A nanobody against an L7Ae family protein

A lysine on one of the target's helices offers a binder two kinds of surface: a long hydrocarbon stem and a positively charged tip. Around it lies a mostly helical site that mixes nonpolar and polar side chains. The target is a Peptococcaceae protein of the ribosomal L7Ae/L30e/S12e/Gadd45 family, and the binder is a nanobody. All structures here are computed, as is every verdict on whether a swap helps binding; nothing is measured.

Target sequence: MLQPMYQLLGLACRAGKLVSGDLAVKDAVAGGKGKLLLIAGDCSERTSNNFKQLALKYKIPLLECSTKADLGGSIGKTPRSVAVVIGDDFAQGVLKAAENGGVSVVKL

Starting nanobody: EVQLVESGGGLVQAGGSLRLSCVASGITSNLDFMAWYRQPPGNERDWVATIFQDLTFYADSVKGRFTVSRDNAKNTLYLQMNSLEPEDTATYYCWDRLKRIWGQGTLVTVSS

Numbering runs sequentially along each chain and follows no antibody scheme. The lysine is the target's Lys96, and the nanobody meets it through its CDR2 loop. Swaps are always in the nanobody, and each candidate is made from the current lead, the best design so far, beginning with the starting sequence.

The first candidate is Phe33→Tyr + Phe52→Tyr + Leu98→Glu. Phe33, in CDR1, rests on the target's Pro4, Gln7 and Leu8. Phe52, in CDR2, lies against the target's Pro4, Leu8, Lys96 and Ala97, while Leu98, in CDR3, only grazes Pro4. The variant's predicted affinity seems far lower than the current lead's. No reliable bound structure emerges, and with three simultaneous swaps, none can be singled out.

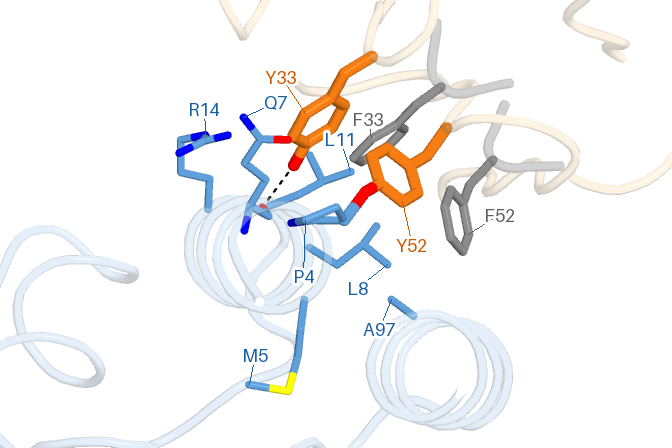
Phe33→Tyr and Phe52→Tyr near the target's Pro4, Gln7, Leu8 and Ala97, with old side chains gray, new ones orange and target residues blue. The close-ups each come from a single predicted structure, whose polar contacts are dashed; the text goes by what most predictions agree on, which may be fewer bonds.

Next is Gln53→Phe in CDR2, where the glutamine leans on the target's Lys96 and hydrogen-bonds to its Asn100. Relative to the current lead, this candidate is predicted to bind worse. Its placement is uncertain, but a phenyl ring cannot make that hydrogen bond, which may explain the loss.

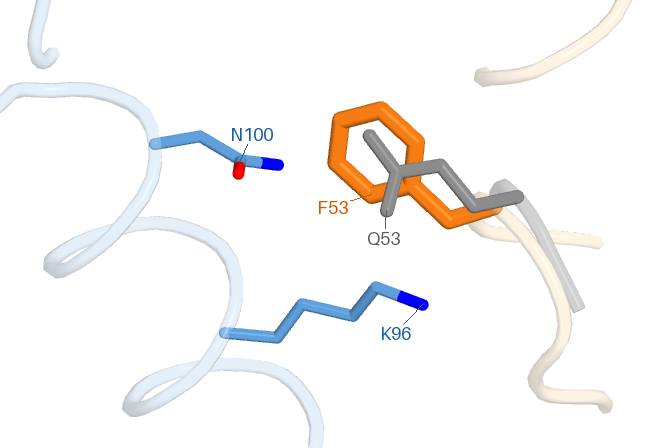
Gln53→Phe beside the target's Lys96 and Asn100.

Phe57→Ile changes a CDR2 ring that covers the target's Leu8, Asp89, Phe90 and Gly93. For this swap, computed binding is much lower, and the complex is poorly defined. Isoleucine is nonpolar too, but it is shorter and branches next to the backbone, so it may not reach across this patch.

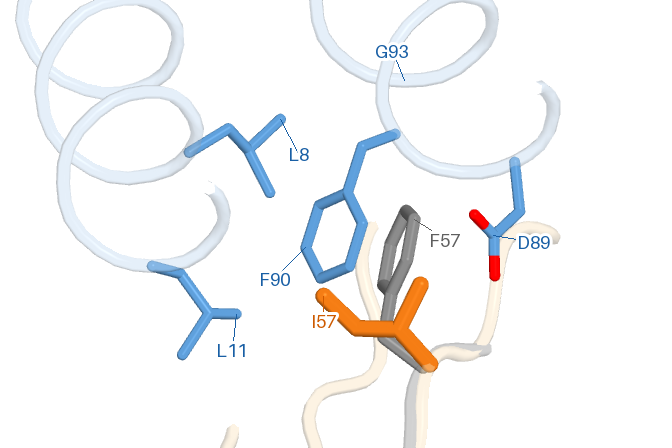
Phe57→Ile, laid onto the earlier pose, near the target's Leu8, Asp89, Phe90 and Gly93.

Phe52→Leu replaces the ring that sits among the target's Pro4, Leu8, Lys96 and Ala97. The model says this greatly weakens the interface, and it finds no convincing arrangement of the two proteins. These target residues belong to separate helices, and bridging them plausibly takes a broad, flat side chain.

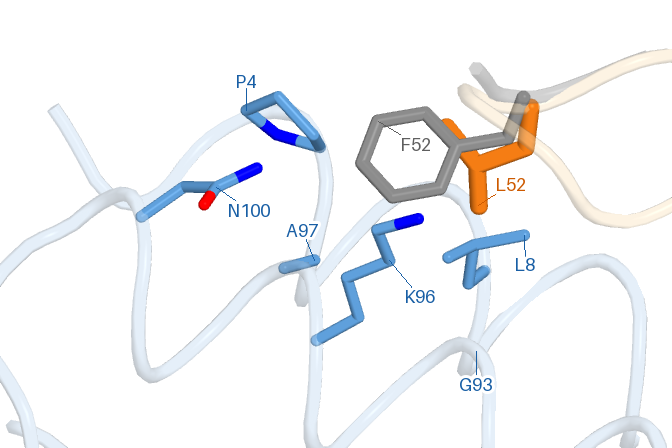
Phe52→Leu, laid onto the earlier pose, among the target's Pro4, Leu8, Lys96 and Ala97.

Now take Phe33→Tyr + Phe52→Tyr + Leu55→Phe. Both original rings contact the target's Pro4 and Leu8, and Leu55, in CDR2, lies along its Gln92 and Lys96. On this prediction, the combination would make binding far weaker. There is no dependable structure to inspect. The two tyrosines are shared with the first candidate, which raises suspicion without saying whether either is responsible.

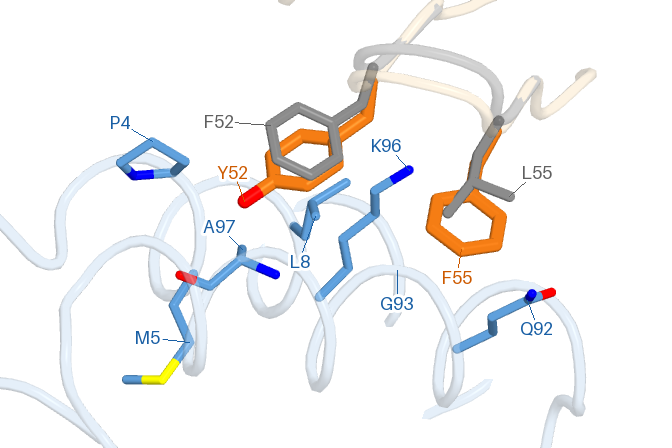
Phe52→Tyr and Leu55→Phe, laid onto the earlier pose, near the target's Pro4, Leu8, Gln92 and Lys96.

Phe52→Glu + Gln53→Glu + Phe57→Trp alters both CDR2 rings that touch the target's Leu8, along with the glutamine bonded to its Asn100. With these in place, the binder is predicted to fall far short of the current lead. No settled complex results. A charge on nonpolar surface at 52 could be costly, as could extra bulk at 57, but the effects cannot be separated.

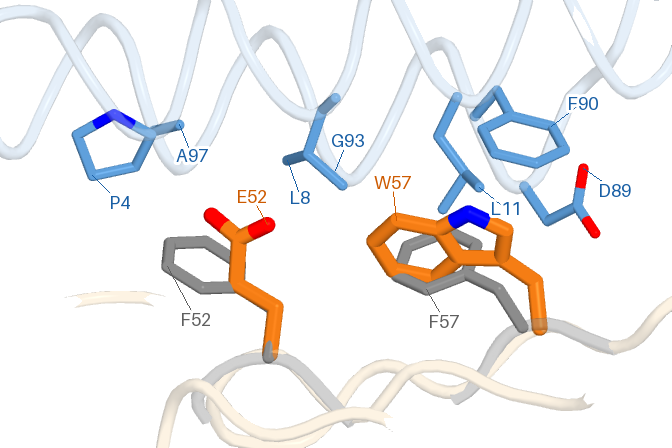
Phe52→Glu and Phe57→Trp, laid onto the earlier pose, near the target's Pro4, Leu8, Phe90 and Ala97.

Arg97→Ile removes a positive charge in CDR3 that sits close to the target's positive Arg14. Predicted affinity appears to be far below the current lead's, and the binder cannot be placed with confidence. The contacts do not explain this. Evidently, removing a like charge is not sufficient, and the replacement may matter.

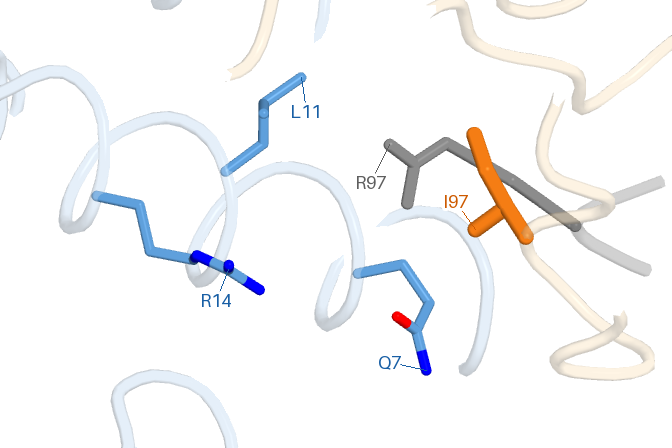
Arg97→Ile near the target's Gln7, Leu11 and Arg14.

Phe33→Ile exchanges the CDR1 ring on the target's Pro4, Gln7 and Leu8 for a branched aliphatic group. Compared with the current lead, it probably binds much worse, according to the model. No trustworthy complex is found. The smaller side chain likely covers too little of the helix face.

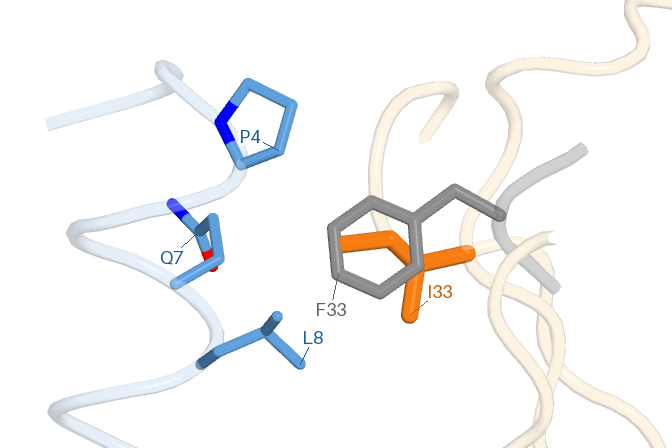
Phe33→Ile facing the target's Pro4, Gln7 and Leu8.

Leu55→Arg changes the residue lying against the target's Gln92 and Lys96. For this candidate, predicted binding is sharply lower, with no clear docking position. Arginine would bring a positive charge near the lysine and give up leucine's compact nonpolar shape, and either could hurt.

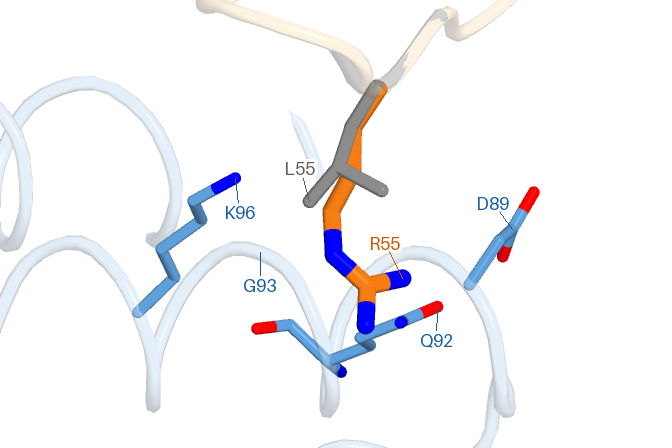
Leu55→Arg, laid onto the earlier pose, near the target's Asp89, Gln92 and Lys96.

Leu55→Gly takes away the side chain that touches the target's Gln92 and Lys96. The model has this weakening the interface severely and leaves the binder's position unresolved. Since glycine adds no charge, the result suggests that leucine's packing matters in itself, although glycine may also loosen the loop.

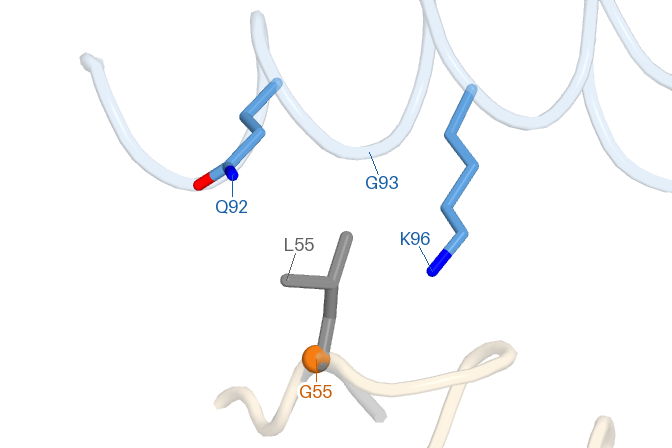
Leu55→Gly, laid onto the earlier pose, near the target's Gln92, Gly93 and Lys96.

Phe52→Tyr, by itself, adds a hydroxyl to the ring among the target's Pro4, Leu8, Lys96 and Ala97. On this prediction, binding would be stronger, and the candidate becomes the current lead. Tyr52 keeps all that packing and adds a hydrogen bond to the target's Asn100, the likely source of the gain. The earlier candidates containing Tyr52 therefore probably suffered from their other swaps. Tyr33 is common to both, though it is not tested alone.

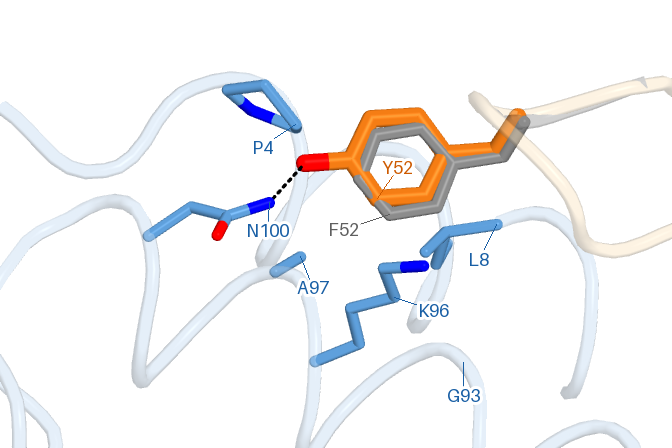
Phe52→Tyr among the target's Pro4, Leu8, Lys96, Ala97 and Asn100.

Consider Tyr52→Phe + Asp54→Gly + Phe57→Ala, all in CDR2. Tyr52 bonds to the target's Asn100, Asp54 forms a salt bridge with its Lys96, and Phe57 covers the patch around its Phe90. With these swaps, the binder is expected to underperform the current lead by a wide margin. No credible complex is obtained. A hydroxyl, a charge and a ring disappear together, so their separate costs are unknown.

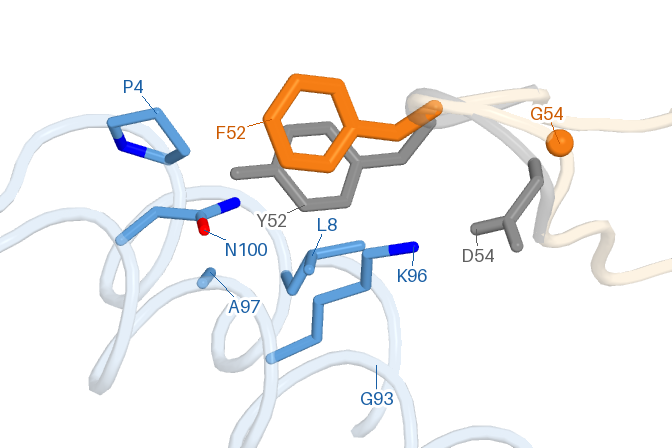
Tyr52→Phe and Asp54→Gly, laid onto the earlier pose, near the target's Leu8, Lys96 and Asn100.

Phe33→Asp puts a carboxylate where the ring meets the target's Pro4, Gln7 and Leu8. Its computed affinity is seemingly far lower than the current lead's, and the bound geometry is indeterminate. Aspartate is short and prefers water, so it is presumably a poor partner for proline and leucine.

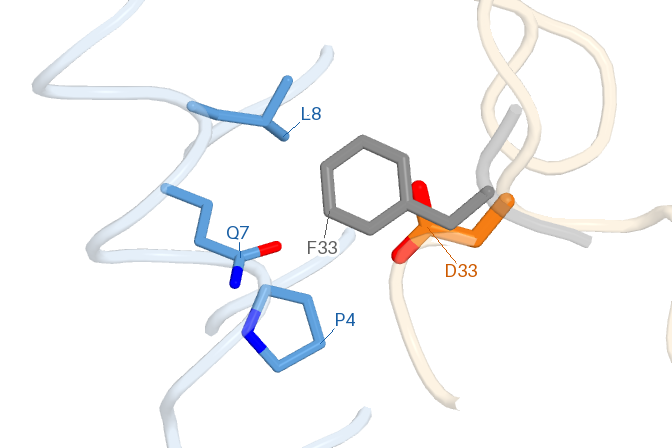
Phe33→Asp facing the target's Pro4, Gln7 and Leu8.

The next candidate is Gln53→Glu + Phe57→Met + Leu98→Arg. Gln53 contacts the target's Lys96 and Asn100, Phe57 covers its Leu8, Asp89, Phe90 and Gly93, and Leu98 brushes its Pro4 and Gln7. Relative to the current lead, the trio is predicted to bind far better, and all three swaps are carried forward.

Glu53 keeps the glutamine's contacts and adds a salt bridge to Lys96, while the binder's Asp54 loses its own bridge to that lysine. Met57 holds Leu8, Asp89 and Phe90 but leaves Gly93; its long, flexible chain may fit where isoleucine's did not. Arg98 only skims Pro4. The gain belongs to the set, and these modest contact changes do not fully explain its size.

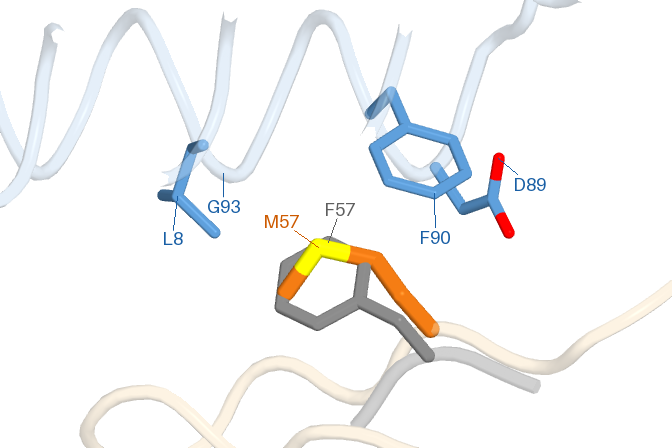
Phe57→Met against the target's Leu8, Asp89, Phe90 and Gly93.

Arg97→Thr replaces the CDR3 arginine that lies near the target's Arg14. For this swap, predicted binding is higher, making it the current lead. Thr97 lightly touches the target's Gln7, and the like-charge pairing is gone, though so is the salt bridge from Glu53 to Lys96. Relief of repulsion cannot be the whole story, because isoleucine also removed the charge. A small polar group may suit this spot better, but the two swaps were made in different backgrounds.

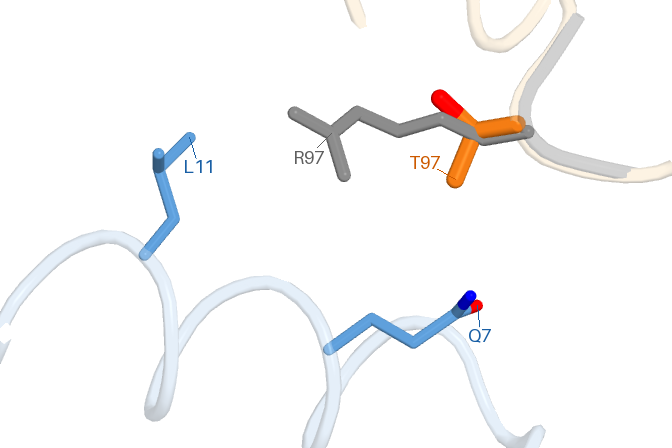
Arg97→Thr near the target's Gln7 and Leu11.

Phe33→Gln sets a neutral amide in place of the ring on the target's Pro4, Gln7 and Leu8. The model says this weakens the interface greatly. Gln33 retains only a glancing contact with Pro4. The binder's Glu53 regains its salt bridge to Lys96, but that apparently cannot pay for the lost packing.

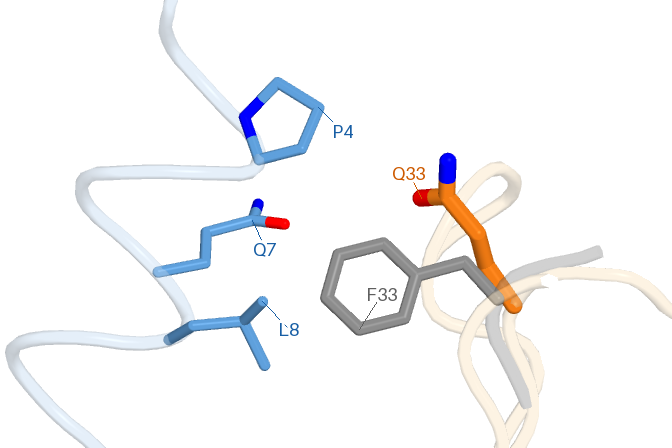
Phe33→Gln facing the target's Pro4, Gln7 and Leu8.

Phe33→Leu + Thr56→Gln + Met57→Phe changes that same ring, a CDR2 threonine that grazes the target's Asp89, and the methionine on its Leu8, Asp89 and Phe90. On this prediction, binding would be weaker. Leu33 keeps Pro4 and Gln7 but misses Leu8, Gln56 finds no steady partner, and Phe57 reaches Gly93 again.

Elsewhere, the binder's Glu53 and Asp54 both pair with Lys96, and Thr97 settles against Gln7. In the framework, however, Trp47 loses the target's Ala15, and Asp60 and Lys63 part from its Lys17, ending a salt bridge and a like-charge approach respectively. Thinner packing at 33 would fit the other results there, but no swap is isolated.

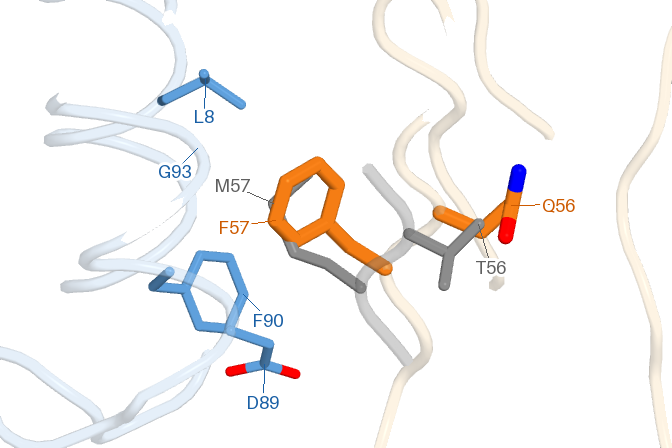
Met57→Phe and Thr56→Gln near the target's Leu8, Asp89, Phe90 and Gly93.

Glu53→Arg reverses the charge of the residue that leans on the target's Lys96 and hydrogen-bonds to its Asn100. With arginine in place, the binder is predicted to underperform the current lead. Arg53 loses the lysine and the hydrogen bond, merely brushing Asn100. Repulsion from Lys96 may turn it away.

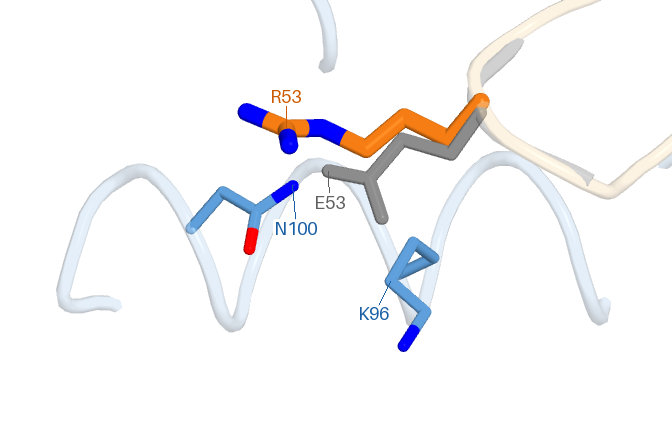
Glu53→Arg beside the target's Lys96 and Asn100.

The best design overall carries Phe52→Tyr + Gln53→Glu + Phe57→Met + Arg97→Thr + Leu98→Arg. It is predicted to bind far better than the starting nanobody, with a confidently modelled interface.

Final nanobody: EVQLVESGGGLVQAGGSLRLSCVASGITSNLDFMAWYRQPPGNERDWVATIYEDLTMYADSVKGRFTVSRDNAKNTLYLQMNSLEPEDTATYYCWDTRKRIWGQGTLVTVSS

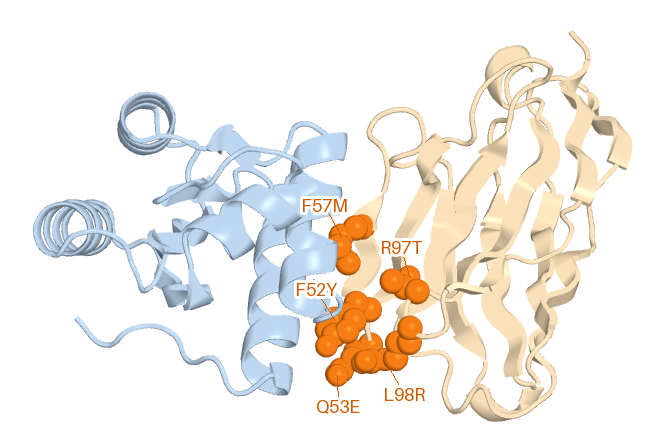
The whole final complex, with the target pale blue, the binder pale orange and side chains that differ from the start as orange spheres.

The predictions favor a binder that covers the target's Pro4 and Leu8 with aromatic rings: phenylalanine at 33, and tyrosine at 52, whose hydroxyl also reaches Asn100. They favor leucine at 55 against the target's Gln92 and Lys96, and a hydrogen-bonding side chain at 53, glutamate in the best design. At 57, long methionine or flat phenylalanine can cover the Leu8 and Phe90 patch, and at 97 small, polar threonine is preferred to arginine. The binder's framework contributes too, though no swap tests it: Trp47 and Thr50 rest on the target's Leu11, Asp60 pairs with its Lys17, and Lys63 with its Asp89.

The predictions argue against smaller or polar replacements at 33, leucine at 52, phenylalanine at 53, glycine at 55, isoleucine at 57 or 97, and arginine at 53 or 55 beside the target's Lys96. Salt bridges to that lysine come and go without tracking the outcomes, so the models favor preserving the close packing first and fitting polar contacts around it.